Substitutions in a minibinder against a DUF2867 domain-containing protein

The target is a bacterial DUF2867 domain-containing protein.

Target sequence: MANDIAILEATGPGRTIQVPLEQLPAIDEHAIEVDATAEASWNALFPTLVRSFGSRGAHRYAEHVGASVTVAEGDLRHPGGTLPGFTVIRAIEPVMLALAGRHRFAEYAIVFRIDLLPGQRSQVRLETRADFRGRRGRLYRTGVIGTRGHVILVNRMLRAIKRRAETGVNDS

Starting binder sequence: DDDDDDDSFDRFMNAELDLATLFADYIRRRSSGDGGEDALEELIDFVEDARDNDGGDDEDIQAFFQREISFLERLLRQ

Co-folded model of the target and the binder:
Amino acid sequence: MANDIAILEATGPGRTIQVPLEQLPAIDEHAIEVDATAEASWNALFPTLVRSFGSRGAHRYAEHVGASVTVAEGDLRHPGGTLPGFTVIRAIEPVMLALAGRHRFAEYAIVFRIDLLPGQRSQVRLETRADFRGRRGRLYRTGVIGTRGHVILVNRMLRAIKRRAETGVNDS
Amino acid sequence: DDDDDDDSFDRFMNAELDLATLFADYIRRRSSGDGGEDALEELIDFVEDARDNDGGDDEDIQAFFQREISFLERLLRQ
Repeated sequence: MANDIAILEATGPGRTIQVPLEQLPAIDEHAIEVDATAEASWNALFPTLVRSFGSRGAHRYAEHVGASVTVAEGDLRHPGGTLPGFTVIRAIEPVMLALAGRHRFAEYAIVFRIDLLPGQRSQVRLETRADFRGRRGRLYRTGVIGTRGHVILVNRMLRAIKRRAETGVNDS
Repeated sequence: DDDDDDDSFDRFMNAELDLATLFADYIRRRSSGDGGEDALEELIDFVEDARDNDGGDDEDIQAFFQREISFLERLLRQ
């Protein structure tokens, strides 16, 4: 009774997930070591997210699947900022950034965590969580997750974060 | 692994988004009993074209498109 309502109200505009982030089923987690500081890796997240999820194709997809959020608004560095299909629900610079969303087939989240490594290096982890509902949601999961397209996407995003952090493209 | 592949990334991302969109459309049409098999055949054609045009020489991307084609063909047989 109380948990669903309190969680929705606490996650910001759009009420993008109905359950606590930690209760969404874990799908997988991927990681990459970055030869740059945690702060550089943190700053590299945002242009990578915009490139990956802020495209015209992402807008069309988000609208087509009935995502609760279909536009990019606000500041992604803080809870409440959005991209097509996603809302930032948690941001703890430079340690953790969580984005969540919901559409016709699923309630989902992606969670970036940045670990400090010796020698002014860092590790970026990207965890995917999702709950697919009903027979249509399970079919959608098979076509999107079971064929491992998301794995290619996630690893390319992680490589882009690494590249941006190591080249200093994100000085600000 | 550290190569600059922005164009390859964009092509794969766009193909993946289009695939997901077409697959969502197939699920909707299948559920309403309206043209599901036609939508599935169009989707198979799309993925075969994406494999040939957007997969390049990347083995992981080629394998992904092959898994998707295999999955869609199994659905078509049902």

Every structure and binding outcome here is a computational prediction, and none comes from an assay.

The starting binder is our first template, the design on which a trial is built and against which it is judged. Its Phe71, in helix 3, rests against the target's Thr142, Gly143 and Thr147. True or false: tyrosine in place of Phe71 would boost affinity? False; predicted affinity goes down. The variant has no reliably modelled placement on the target. Perhaps the added hydroxyl is costly to bury there.

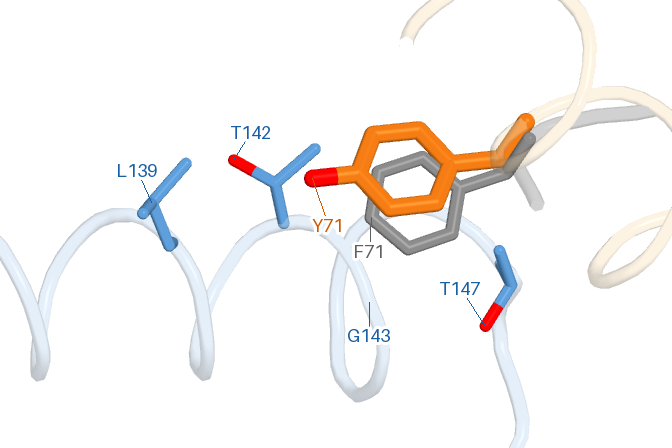
Tyrosine in place of Phe71 near target Leu139, Thr142, Gly143 and Thr147, with the old side chain gray, the new one orange and target residues blue. These views use one predicted model apiece and draw its polar contacts as dashes; the description keeps to bonds found in a majority of the models.

The binder's Arg67, also in helix 3, hydrogen-bonds to the backbone of target Thr147 and lies against target Arg148 despite their like charges. Its terminal Asp1 has no lasting contact. Would tyrosine in place of Asp1, with alanine in place of Arg67, be a gain or a loss for binding? A predicted loss. The bound arrangement is uncertain. Alanine's side chain cannot make that hydrogen bond, though either substitution could be responsible.

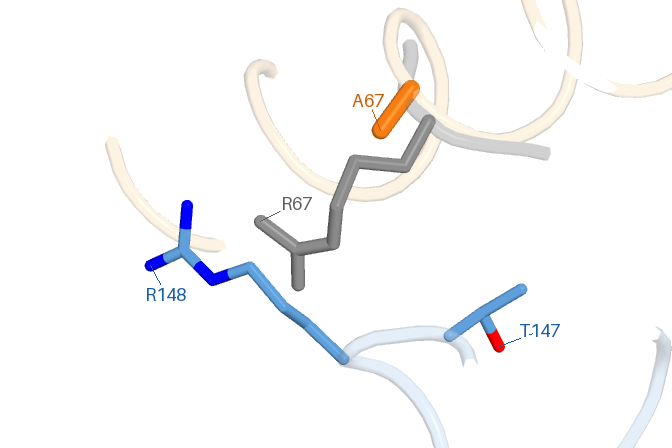
Alanine in place of Arg67, beside target Thr147 and Arg148.

At the same positions, is glutamate in place of Asp1, with leucine in place of Arg67, likely to harm binding? Yes, it is predicted to be harmful. Again no dependable pose emerges. Removing the positive charge near target Arg148 apparently does not suffice to improve this variant.

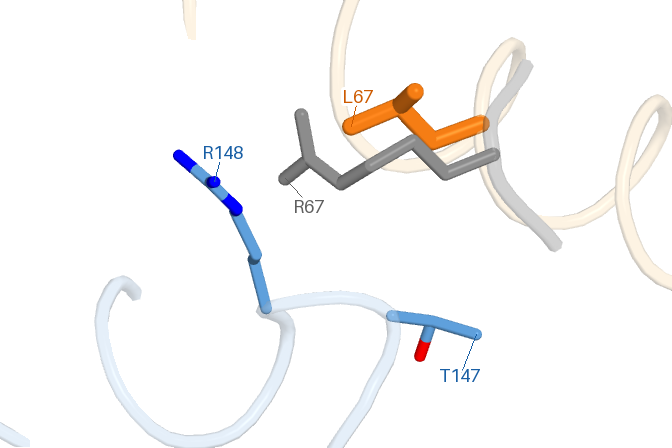
Leucine in place of Arg67, beside target Thr147 and Arg148.

Now put asparagine in place of Ser8, a helix 1 residue that grazes target Arg156, and serine in place of Phe71, the ring over target Gly143. What consequence would you predict for target engagement? Weaker engagement is expected. The new contacts cannot be assigned with confidence. Losing the ring's packing is a plausible cause, but the pair is not separated.

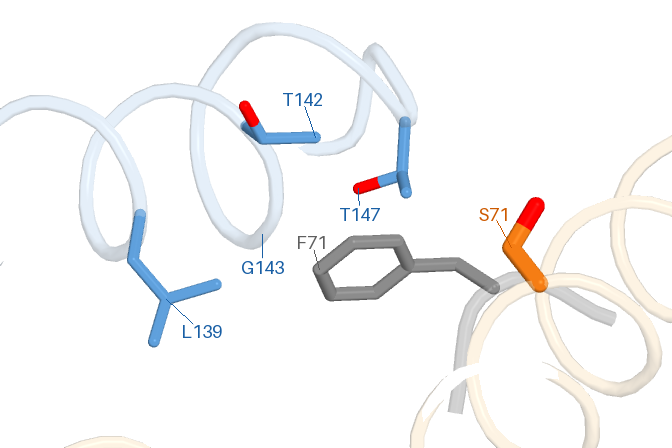
Serine in place of Phe71, laid onto the earlier design's pose near target Leu139, Thr142, Gly143 and Thr147.

The binder's Arg67 and Phe71 both contact target Thr147. Which direction does binding move with methionine in place of Arg67 and arginine in place of Phe71? Downward, by prediction, so the starting design remains the template. The pose is unreliable. Giving up a hydrogen-bond donor while bringing charge to a packing site may explain the decline.

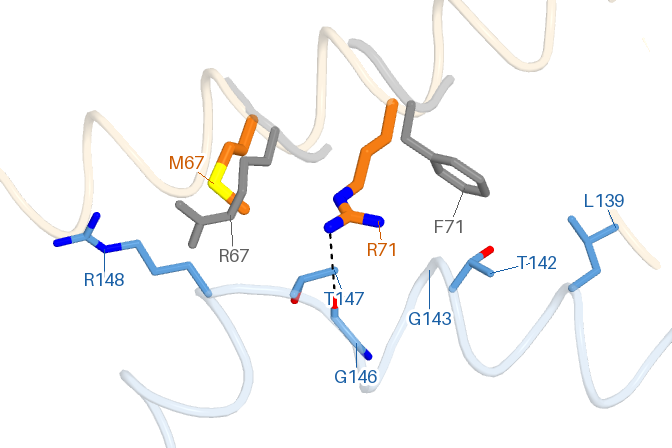
Methionine in place of Arg67 and arginine in place of Phe71, near target Leu139, Thr142, Gly143, Thr147 and Arg148.

The binder's Arg28, in helix 1, makes no stable contact with the target. Is binding diminished with aspartate in place of Arg28? No; predicted binding is greatly enhanced, and this variant becomes the template. Asp28 forms salt bridges with target Arg104 and Arg136. The likely reason is that a positive charge facing a positive patch gives way to a complementary one.

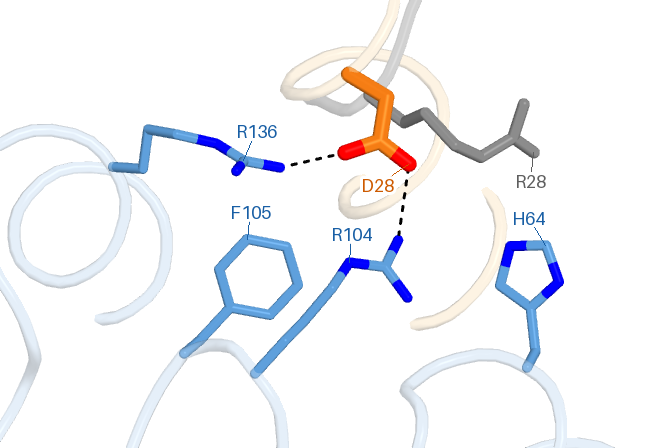
Aspartate in place of Arg28, with target His64, Arg104, Phe105 and Arg136.

In this template's helix 1, Asp6 pairs with target Arg51 and Arg163, and Leu17 sits against target Gly57, Ala58 and Tyr61. True or false: tryptophan in place of Asp6, with phenylalanine in place of Leu17, would raise affinity? False; computed affinity stays about level, and the template stands. Trp6 meets target Arg51, Ala160 and Arg164, while Phe17 adds target Phe53 to leucine's contacts. The binder's Asp5 takes over target Arg163, and its Phe9 changes partners. New contacts may simply offset the lost ones.

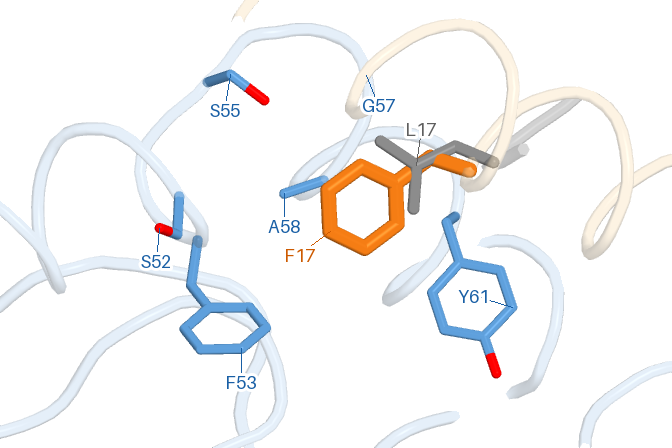
Phenylalanine in place of Leu17, near target Phe53, Gly57, Ala58 and Tyr61.

Farther along helix 1, the binder's Arg30 leans on target Leu139. Would tyrosine in place of Arg30 be a gain or a loss? A loss in modelled binding, so arginine stays. Tyr30 finds no steady partner, which suggests that arginine's flexible hydrocarbon stem reaches the leucine where a rigid ring cannot.

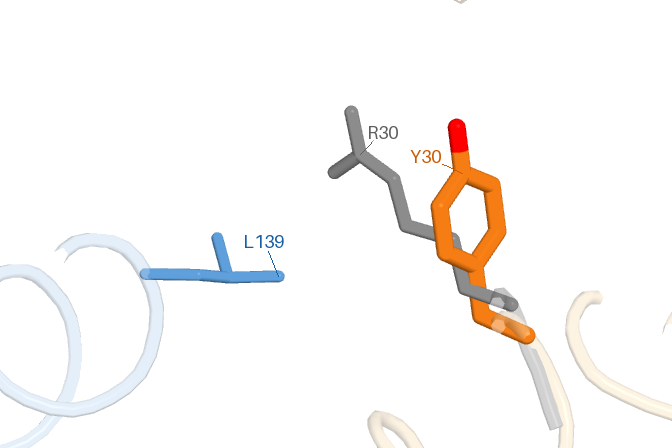
Tyrosine in place of Arg30, with target Leu139.

Leu19 and Tyr26, in the same binder helix, only brush target Gly143 and Leu139, respectively. Is aspartate in place of Leu19, with threonine in place of Tyr26, likely to be harmful? Yes, predicted binding falls sharply, and neither is kept. No trustworthy pose remains. Such light contacts do not explain so large a loss; one or both original residues may support the binder's own fold.

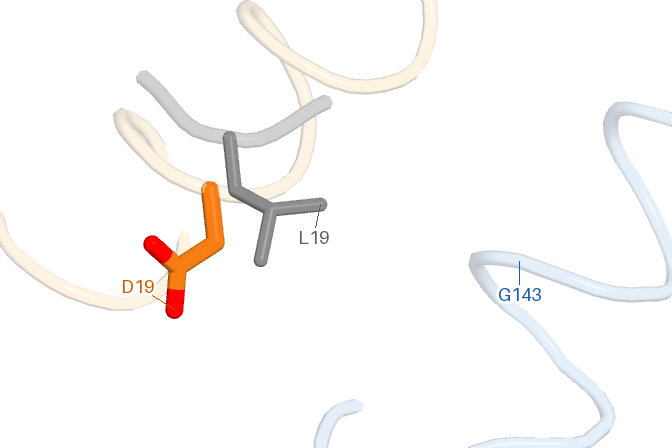
Aspartate in place of Leu19, with target Gly143.

Return to the binder's Arg67, bonded to the backbone of target Thr147 and close to target Arg148. What would you predict for engagement with phenylalanine in place of Arg67? Weaker engagement is computed, and the template is unchanged. Phe67 touches Thr147 without the hydrogen bond. Elsewhere, binder Asp18 gains a salt bridge to target Arg60, but binder Phe9 and Ile61 lose target Leu153 and Ile152, respectively. The hydrogen bond seems worth more than relief from charge repulsion, consistent with the alanine, leucine and methionine variants.

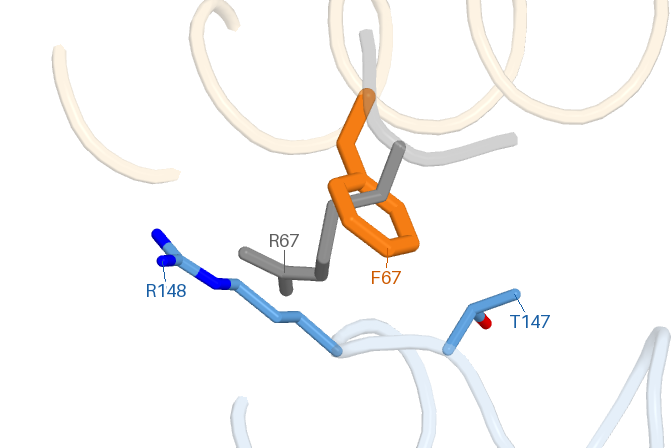
Phenylalanine in place of Arg67, beside target Thr147 and Arg148.

Asp58, in a binder loop, forms a salt bridge with target Arg156. Which way does binding move with tyrosine in place of Asp58? Hardly anywhere; the prediction stays about flat, and aspartate is retained. Tyr58 only skims Arg156, but binder Asp60 now pairs with that arginine, probably compensating. Target Leu153 also trades contact with binder Phe9 for binder Glu16.

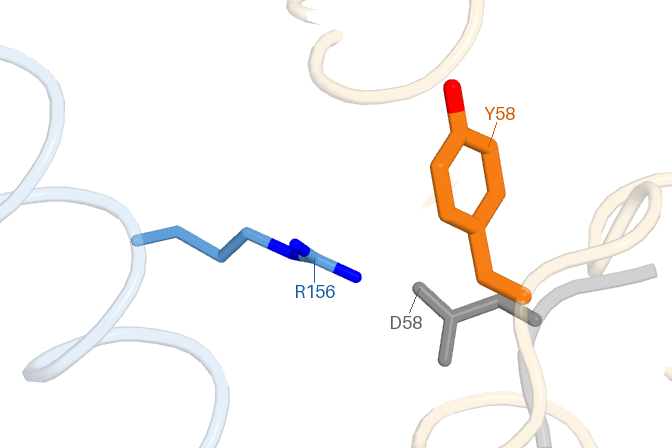
Tyrosine in place of Asp58, with target Arg156.

The binder's Leu75, in helix 3, nestles against target Leu139. Is binding diminished with isoleucine in place of Leu75? Yes, predicted binding is diminished, so leucine stays. Ile75 scarcely reaches Leu139. The two side chains are the same size, so branching closer to the backbone probably spoils the fit.

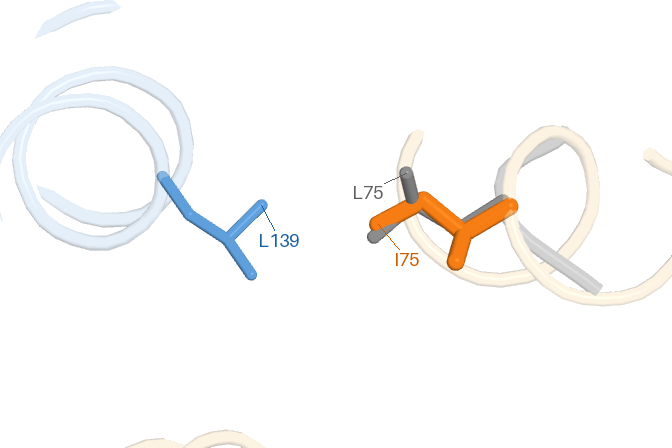
Isoleucine in place of Leu75, with target Leu139.

Early in helix 1, the binder's Asp5 lightly touches target Arg156, while its Asp28 bridges target Arg104 and Arg136. True or false: glutamate in place of Asp5, with lysine in place of Asp28, would boost affinity? False; predicted affinity drops steeply, and the template stands. Glu5 pairs with target Arg163, but Lys28 holds no partner, and binder Ile61 and Phe64 lose some packing. Restoring positive charge at position 28 is the likeliest cause, given the earlier comparison of arginine and aspartate alone.

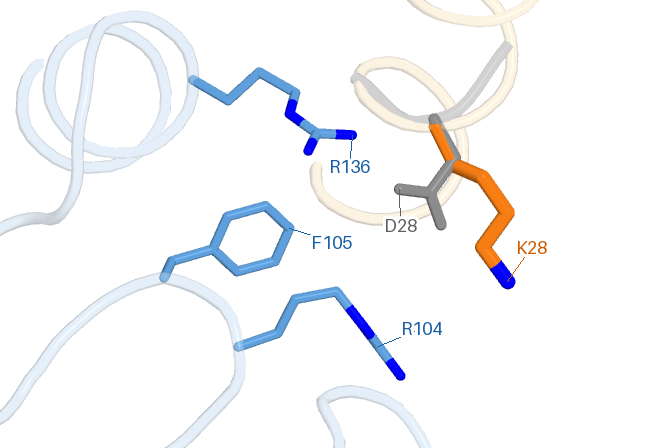
Lysine in place of Asp28, with target Arg104, Phe105 and Arg136.

The binder's Phe23, in helix 1, contacts target Leu139, Tyr140 and Gly143, and its Phe64, in helix 3, covers target Thr147, Gly149 and Ile152. Would leucine in place of Phe23, with tyrosine in place of Phe64, be a gain or a loss for binding? A predicted gain, and both enter the template. Leu23 keeps Tyr140 and Gly143, binder Phe71 picks up Leu139, and Tyr64 adds target Arg148 to the old ring's contacts. The helices may settle more snugly, though neither substitution can be credited alone.

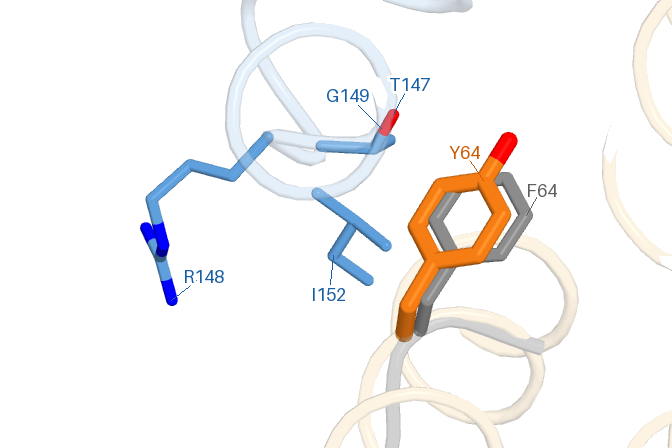
Tyrosine in place of Phe64, near target Thr147, Arg148, Gly149 and Ile152.

In helix 1 of the new template, Asp5 pairs with target Arg163, and Met13 lies against target Ser52 and Leu153. Is arginine in place of Asp5, with valine in place of Met13, likely to harm binding? No, it is predicted to be about neutral, and the template stays. Arg5 has no lasting contact, and Val13 only grazes methionine's partners. The contacts do not explain why these losses cost so little.

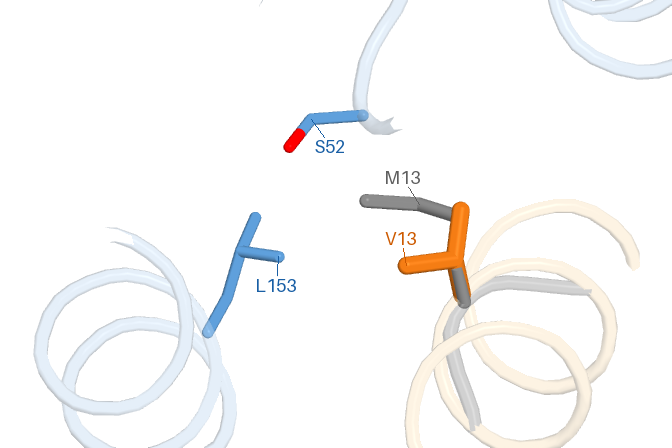
Valine in place of Met13, with target Ser52 and Leu153.

The binder's loop residue Asp58 still pairs with target Arg156. What consequence would you predict from glutamine in place of Asp58? Essentially no change in modelled engagement, so aspartate remains. Gln58 hydrogen-bonds to Arg156. Together with the tyrosine trial, this suggests that a charge here is dispensable.

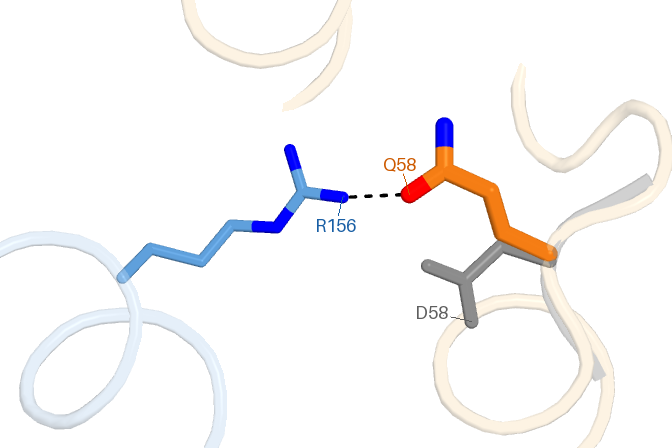
Glutamine in place of Asp58, with target Arg156.

The best design overall carries leucine in place of Phe23, aspartate in place of Arg28 and tyrosine in place of Phe64. It is predicted to bind far better than the start, with a confidently modelled interface.

Final binder sequence: DDDDDDDSFDRFMNAELDLATLLADYIDRRSSGDGGEDALEELIDFVEDARDNDGGDDEDIQAYFQREISFLERLLRQ

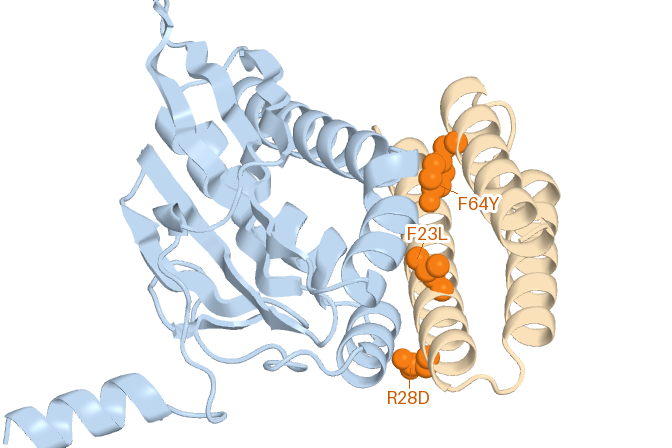
The whole final complex, with the target pale blue, the binder pale orange and the side chains that differ from the start as orange spheres.

What, then, does this target want from a binder? The predictions most clearly favor aspartate at binder position 28, facing target Arg104 and Arg136, although only the salt bridge to Arg104 persists in the final model. Along the target's stretch from Leu139 to Ile152, they favor closely fitted binder side chains: phenylalanine at 71, leucine at 75, arginine's long stem at 30, and leucine at 23 together with tyrosine at 64. They also favor arginine at 67, probably for its hydrogen bond to the target backbone.

Binder position 58 appears tolerant, as do 5, 6, 13 and 17 in the pairs that leave predicted binding level. The predictions argue against a positive charge at 28, a more polar residue at 71, a nonpolar one at 67, tyrosine at 30, isoleucine at 75, and aspartate at 19 combined with threonine at 26.